# Shaping a minibinder against a PadR family regulator

The target is a PadR family transcriptional regulator from Bacillales, and the sequence used here may be just one domain of it. Its binding site spans helices, strands and loops, with exposed tyrosines set among mostly positive side chains.

Target sequence: MDKEMMKGSIDLLILALLAQEDMYGYDIAKRIKKESNHLYKMSEGTLYPALKRLEGKGYLVSYWQETKAGKKRKYYSLTENGKELYKQKVEEWQKVNALVVRVTTRGRLLV

Starting minibinder, 64 residues long: MRELIRRQLRRMRERLRARGYPVPDDDDEDDIREATGDVIEQGDEELAEWLRINLEIVEELQRQ

The predicted pose of the binder on its target:
Amino acid sequence: MDKEMMKGSIDLLILALLAQEDMYGYDIAKRIKKESNHLYKMSEGTLYPALKRLEGKGYLVSYWQETKAGKKRKYYSLTENGKELYKQKVEEWQKVNALVVRVTTRGRLLV
Amino acid sequence: MRELIRRQLRRMRERLRARGYPVPDDDDEDDIREATGDVIEQGDEELAEWLRINLEIVEELQRQ
């Protein structure tokens, strides 16, 4: 997996998962690994600075909650600004993807 | 192999506690990984790198 390409998508991946449900920090990394068919493992050194940065900018809030096992863990939730950022990043990604598809499959639109 | 993983988790838990990071007394790998986040946030680079290496050892043992 190209790490420079993934670096540009780190925020989008975190936001997309938290748009589905609140999660604690390391659970986010586990979910990304699973969704990538184990092709991408987000390290703690990538994950936690990204969470701190997004929270510091007001896109996430954190809170303590007990897991089913009775342990307290720090969960993250999207703010309204975080939901807006998620939507913006999806739209930007879709525009890039559409351009790539159009350029790489131009001839197929005539079939 | 489960015993080796528990031993590695205990080593990491003990080192984290020695540096003042609270970690529950159990075999839950997620507790170590969450505490690693705290270590990184505090800028404790030596401990963060040590934890990274030892967590890789745990992952390798889990694949066997």
């Amino acid at each position: 997996m190209d790490k420079e390409m993934m670096k540009g998508s780190i925020d989008l991946l975190i936001l997309a998962l938290l748009a589905q449900e609140d999660m604690y920090g390391y659970d986010i990394a586990k979910r990304i690994k699973k969704e990538s068919n184990h092709l991408y493992k987000m390290s703690e050194g990538t994950l936690y600075p990204a969470l701190k940065r997004l929270e510091g900018k007001g896109y996430l809030v954190s809170y303590w909650q007990e897991t089913k096992a009775g342990k307290k863990r720090k969960y993250y939730s999207l703010t309204e600004n975080g939901k807006e950022l998620y939507k913006q990043k999806v739209e930007e990604w879709q525009k890039v993807n559409a351009l790539v598809v159009r350029v790489t499959t131009r001839g197929r639109l005539l079939v | 192999m489960r015993e080796l993983i528990r031993r590695q988790l205990r080593r990491m838990r003990e080192r984290l506690r020695a540096r003042g990071y609270p970690v529950p007394d159990d075999d839950d790998e997620d507790d170590i990984r969450e505490a690693t986040g705290d270590v990184i946030e505090q800028g404790d680079e030596e401990l963060a790198e040590w934890l990274r290496i030892n967590l890789e050892i745990v992952e390798e043992l889990q694949r066997q």

The binder's second helix lies across target Tyr24, Tyr26 and Tyr48, while the acidic loop before it faces target Lys71 and Arg73. All structures and binding effects here are computed, not measured. Each design modifies the parent sequence, meaning the best one so far.

## Design 1: E34S and L55E

Against the parent sequence, E34S with L55E is predicted to make a poorer binder. Binder Glu34 originally rests against target Tyr24 and hydrogen-bonds to Tyr48 and the Tyr26 backbone, while binder Leu55 only grazes target Glu44. Serine may be too short for those bonds, and the new glutamate may repel Glu44, but there is no reliable pose to check either idea.

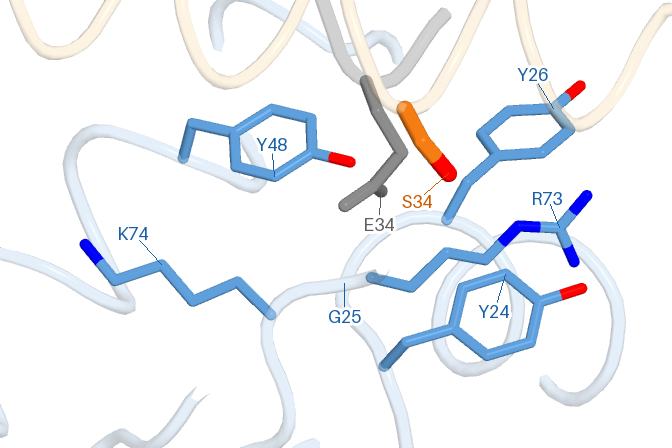
E34S near target Tyr24, Tyr26 and Tyr48, with the old side chain gray, the new one orange and target residues blue. In every panel, a dashed line is a polar contact in that particular model; only those that persist from model to model count as bonds in the text.

## Design 2: E34D

E34D may strengthen predicted binding. Aspartate gives up glutamate's packing against target Tyr24 but keeps the hydrogen bonds to Tyr48 and the Tyr26 backbone, adding a backbone hydrogen bond with Tyr48. Binder Pro24 also settles against target Lys71. The shorter acid plausibly lets the helix sit more snugly, and E34D is carried forward.

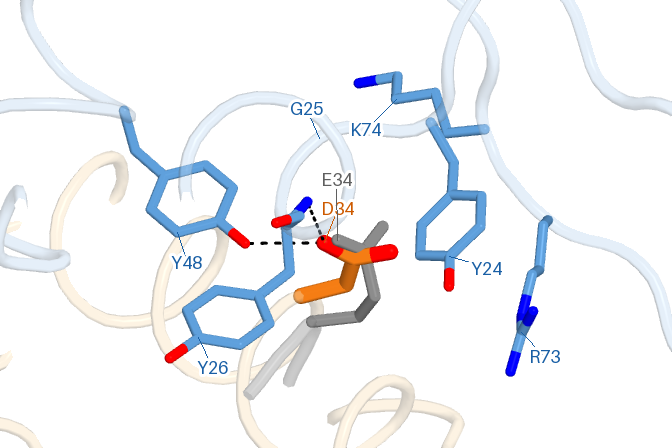
E34D beside target Tyr24, Tyr26 and Tyr48.

## Design 3: D30E and E59H

With D30E and E59H, interaction is expected to be strongly disfavoured. In the parent, binder Asp30 hydrogen-bonds to target Tyr24 and pairs with Lys30, while binder Glu59, on the third helix, pairs with target Lys41. Lengthening one acid and removing the other leaves no dependable pose, and either change could be responsible.

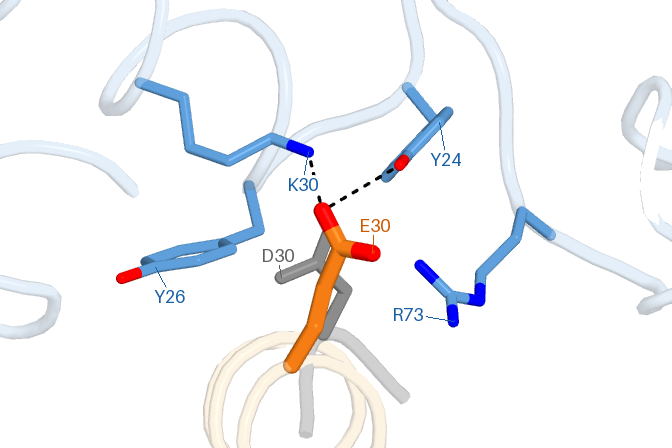
D30E near target Tyr24, Lys30 and Arg73.

## Design 4: D31F

D31F is predicted to give a better binder. Binder Asp31, early in the second helix, forms salt bridges with target Lys71 and Arg73. Phenylalanine instead lies against Arg73, and aromatic rings generally suit arginine's flat, charged end. Target Lys71 also loses its salt bridge to binder Asp28 but gains a backbone hydrogen bond with binder Asp25. D31F joins the parent sequence.

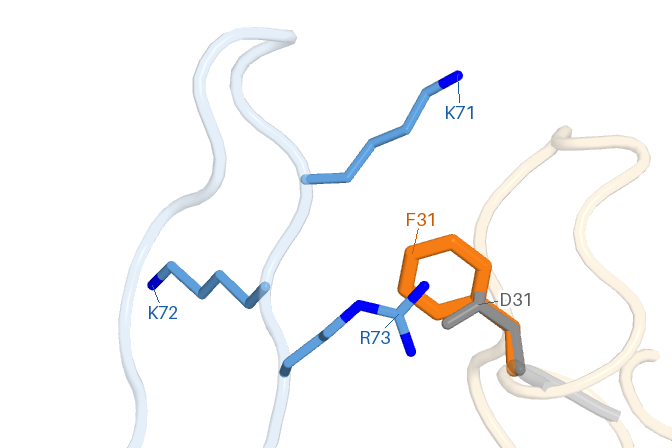
D31F beside target Lys71, Lys72 and Arg73.

## Design 5: T36R and G37L

T36R with G37L may make modelled binding much weaker. On the second helix, binder Thr36 sits against target Glu44, and binder Gly37 brushes target Tyr48. Although arginine could in principle pair with Glu44, the variant cannot be placed with confidence. The added bulk may crowd this face.

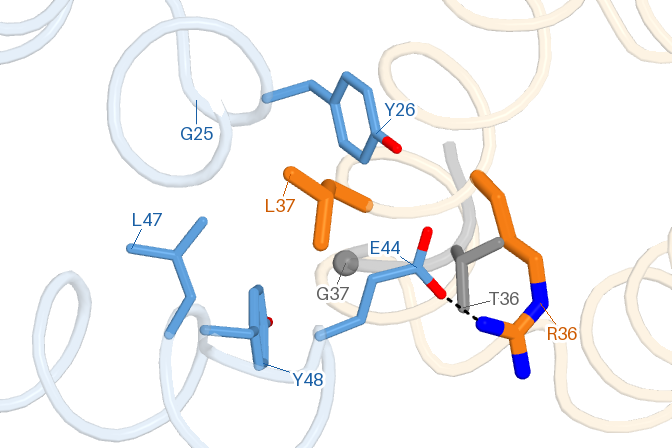
T36R and G37L near target Tyr26, Glu44 and Tyr48.

## Design 6: R33H and E41K

Under R33H and E41K, predicted binding is heavily disfavoured. Binder Arg33 touches target Tyr26 and Tyr48 and forms a salt bridge with Glu44, while binder Glu41 pairs with target Lys52. No trustworthy pose emerges, but histidine probably forfeits the first charge pair, and lysine could turn the second into repulsion.

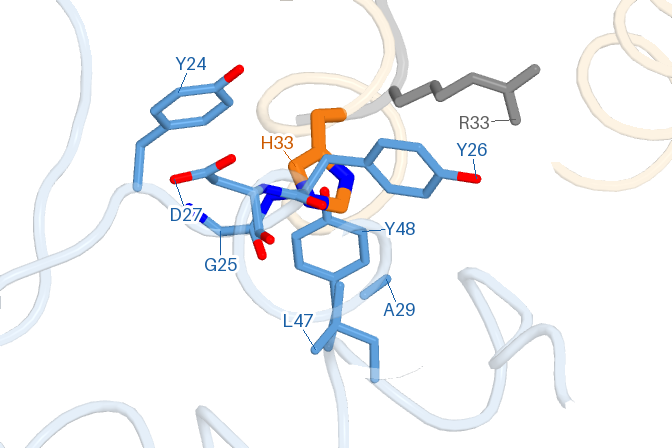
R33H laid onto the parent's pose, near target Tyr26 and Tyr48.

## Design 7: L55Y and E59Y

L55Y with E59Y is predicted to leave a far poorer binder. The parent's Leu55 skims target Glu44, and its Glu59 pairs with target Lys41. Two tyrosines remove that charge and enlarge the third helix's side chains. Without a reliable pose, the cause remains open.

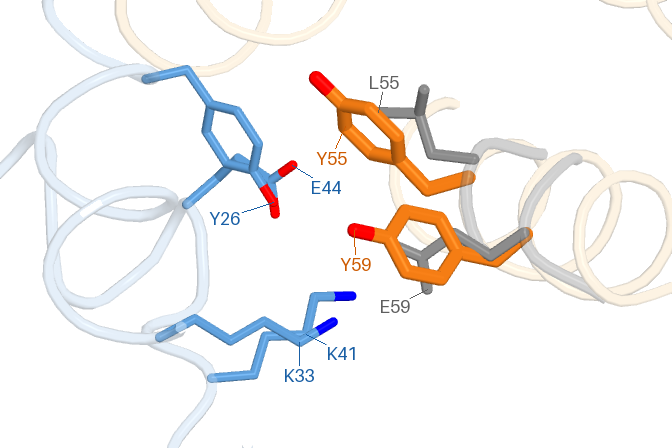
L55Y and E59Y laid onto the parent's pose, near target Lys41 and Glu44.

## Design 8: D30E and D34E

D30E with D34E may sharply reduce computed affinity. The binder shifts: its residue 30 leaves target Tyr24, Tyr26 and Lys30 for Gly25, Tyr48 and Lys74. Its residue 34 loses the bond to the target's Tyr26 backbone and reaches Lys74 and Tyr76. The binder loop also sheds contacts with target Lys71, and the new contacts apparently fail to compensate.

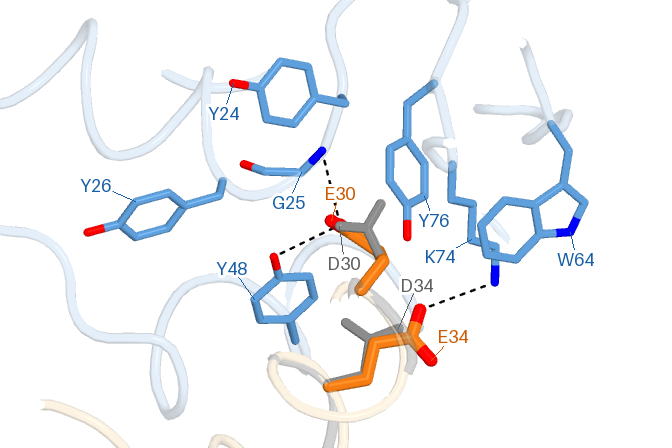
D30E and D34E near target Tyr48, Lys74 and Tyr76, with the old binder laid onto the new pose.

## Design 9: D30E

With D30E alone, interaction is expected to be strongly disfavoured. Glutamate keeps aspartate's contacts with target Tyr24, Tyr26 and Lys30, and even adds a salt bridge to Arg73. Binder Asp34 also gains a bridge to Arg73 but loses its backbone hydrogen bond with target Tyr48. The extra length may unseat the helix, though the contacts hardly explain so large a drop.

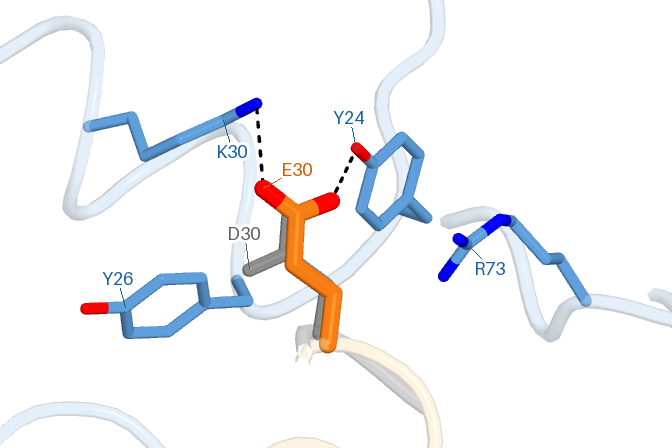
D30E among target Tyr24, Tyr26, Lys30 and Arg73.

## Design 10: E41N and E59D

E41N with E59D is predicted to improve on the parent sequence. Binder Asn41 gives up glutamate's salt bridge to target Lys52 but still lies against it, adding packing with Tyr48 and backbone-mediated hydrogen bonds with both. Binder Asp59 preserves the bridge to target Lys41. The contacts change more at position 41, but neither substitution is tested alone. Both are carried forward.

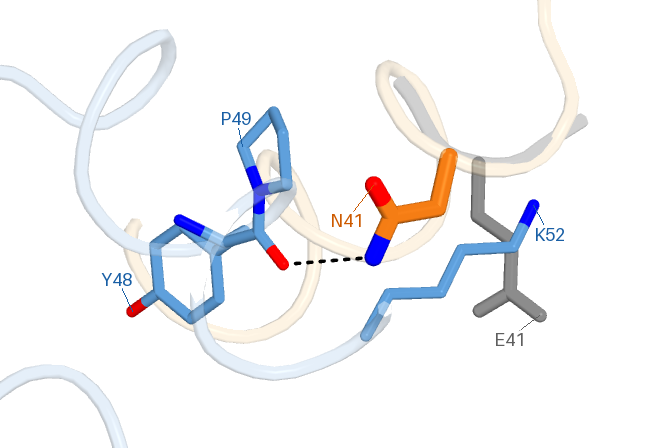
E41N beside target Tyr48, Pro49 and Lys52.

## Design 11: R33E

R33E may greatly weaken predicted binding. Binder Arg33 leans on target Tyr26 and pairs with Glu44, despite lying near the positive target Lys41. Reversing its charge gives no convincing pose. As with the earlier histidine, losing arginine's reach and charge may matter, and glutamate could also repel Glu44.

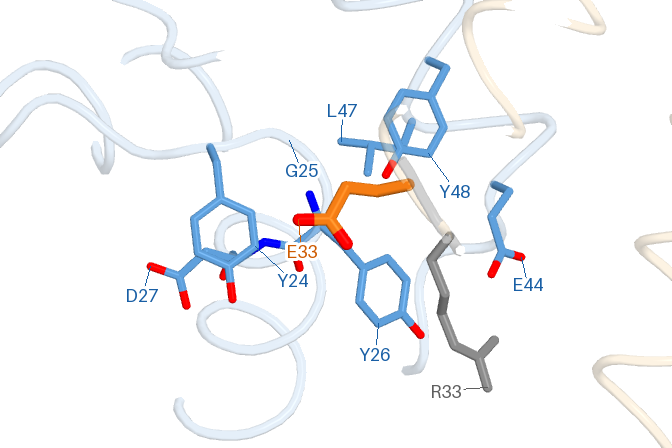
R33E laid onto the parent's pose, near target Tyr26, Glu44 and Tyr48.

## Design 12: L55A

Under L55A, modelled binding is essentially unaffected. Leucine and alanine both make only glancing contact with target Glu44, suggesting that this side chain contributes little to the interface. The parent keeps leucine.

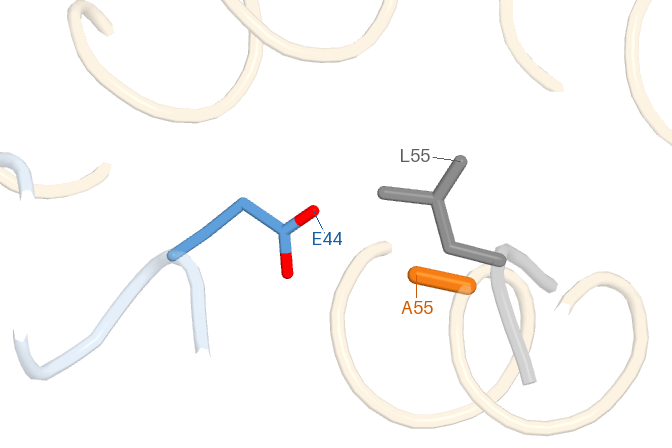
L55A near target Glu44.

## Design 13: F31M and D34V

F31M with D34V is predicted to make a much poorer binder. The parent's Phe31 rests on target Lys71 and Arg73, and its Asp34 bonds to target Tyr26 and Tyr48. Valine's side chain cannot hydrogen-bond, which makes it a suspect, but the pose is uncertain and methionine may contribute.

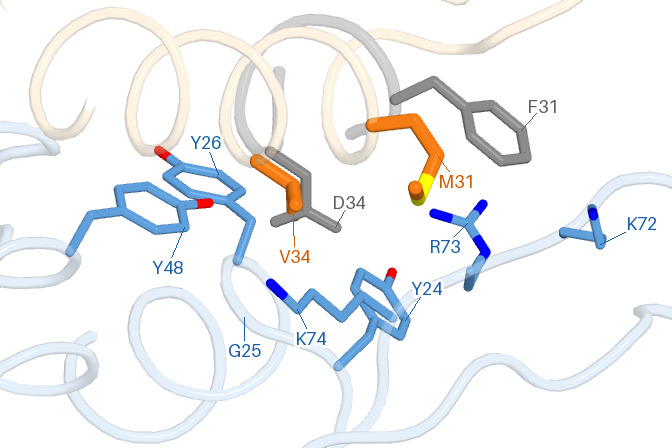
F31M and D34V laid onto the parent's pose, near target Tyr26, Tyr48 and Arg73.

## Design 14: D34S

D34S may leave computed affinity far lower. Serine loses aspartate's hydrogen bonds to target Tyr26 and Tyr48, scarcely reaching the latter. Binder Asp30 also loses packing against target Tyr26 and Lys30, so Asp34 seems to help hold its neighbours in place.

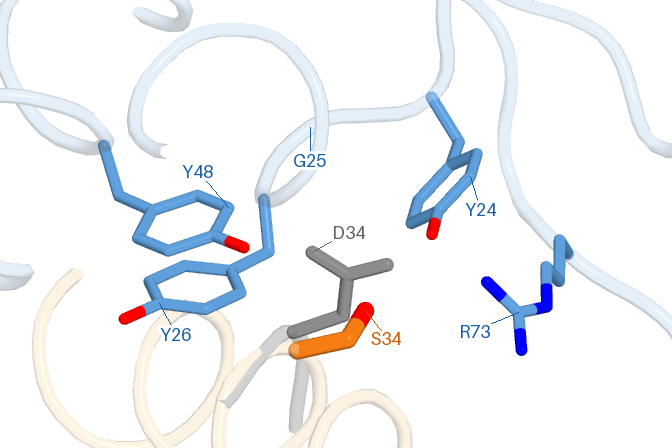
D34S near target Tyr24, Tyr26 and Tyr48.

## Design 15: D26P and I40Y

With D26P and I40Y, interaction is predicted to suffer badly. Proline removes the salt bridge between the binder loop's Asp26 and target Lys71. At binder position 40, tyrosine keeps isoleucine's contact with target Glu44 but trades Pro49 for Gly25 and Tyr48. Binder Asp25, Asp30 and Asp34 lose contacts too, a disturbance that either substitution might cause.

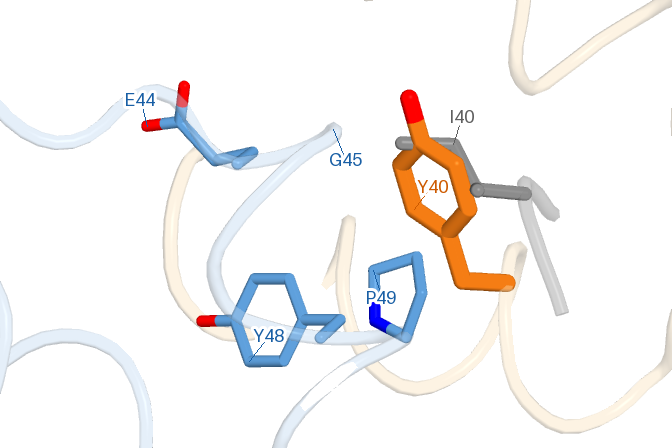
I40Y beside target Glu44, Gly25's neighbouring surface at Tyr48, Gly45 and Pro49.

## Design 16: F31D

F31D is predicted to leave binding about unchanged. Restoring aspartate swaps the ring's packing for salt bridges with target Lys71 and Arg73, while binder Asp25 loses its backbone bond to Lys71. Phenylalanine's earlier advantage is not evident in this background, for reasons the contacts do not settle. The parent keeps Phe31.

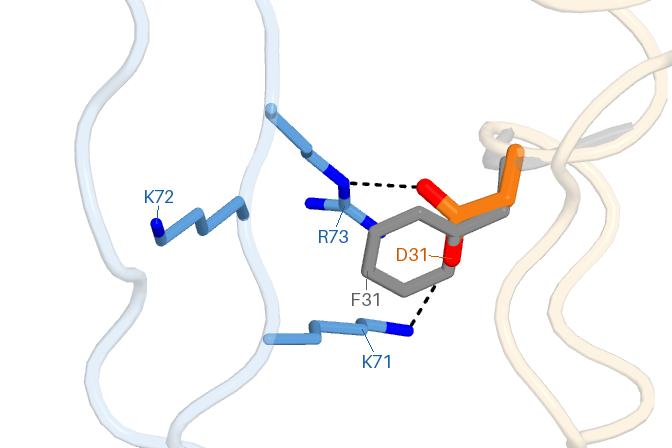
F31D beside target Lys71, Lys72 and Arg73.

## Design 17: T36H

T36H may make predicted binding far weaker. Binder Thr36 fits against target Glu44, whereas the histidine variant has no reliable pose. Together with the earlier design containing T36R, this suggests limited room for larger side chains.

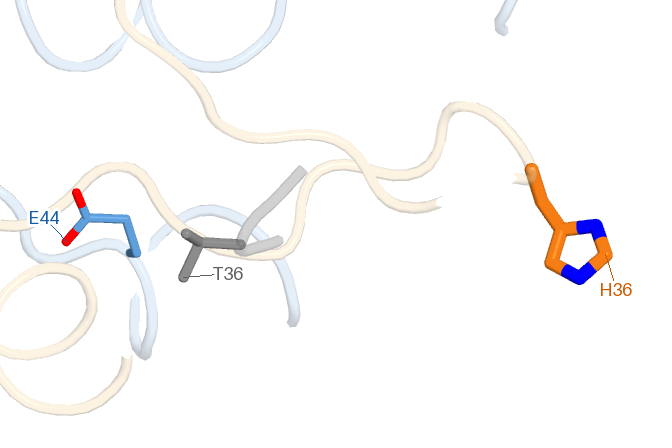
T36H laid onto the parent's pose, near target Glu44.

## What this target wants

The best overall is Design 10, which carries D31F, E34D, E41N and E59D. It is predicted to bind far better than the start, with a confidently modelled interface.

Final sequence: MRELIRRQLRRMRERLRARGYPVPDDDDEDFIRDATGDVINQGDEELAEWLRINLEIVDELQRQ

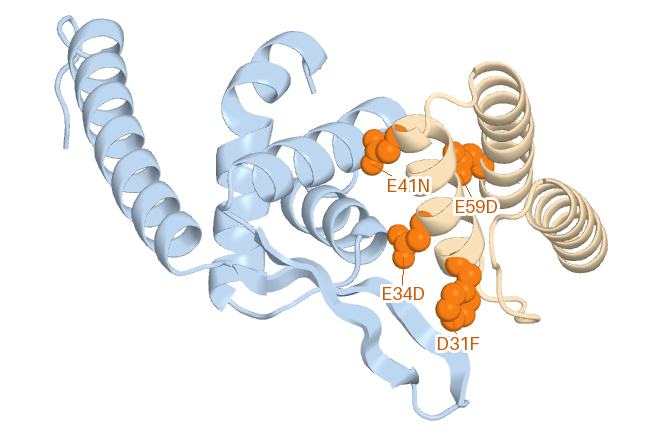
The final complex, with the target pale blue, the binder pale orange and side chains that differ from the start as orange spheres.

The predictions favour an interface carried by the binder's second helix, with short acids at positions 30 and 34. Asp30 meets target Tyr24 and Lys30, and Asp34 bonds to target Tyr48 and the Tyr26 backbone. Around target Glu44, they favour keeping binder Arg33, a compact Thr36 and, less certainly, Ile40.

Binder Asn41, against target Tyr48 and Lys52, is favoured together with binder Asp59, opposite target Lys41. Target Lys71 and Arg73 accept an acidic binder loop and either phenylalanine or aspartate at position 31, while position 55 tolerates alanine.

The predictions argue against lengthening either central aspartate, removing the carboxylate at 34, reversing the charge at 33 or adding bulk at 36.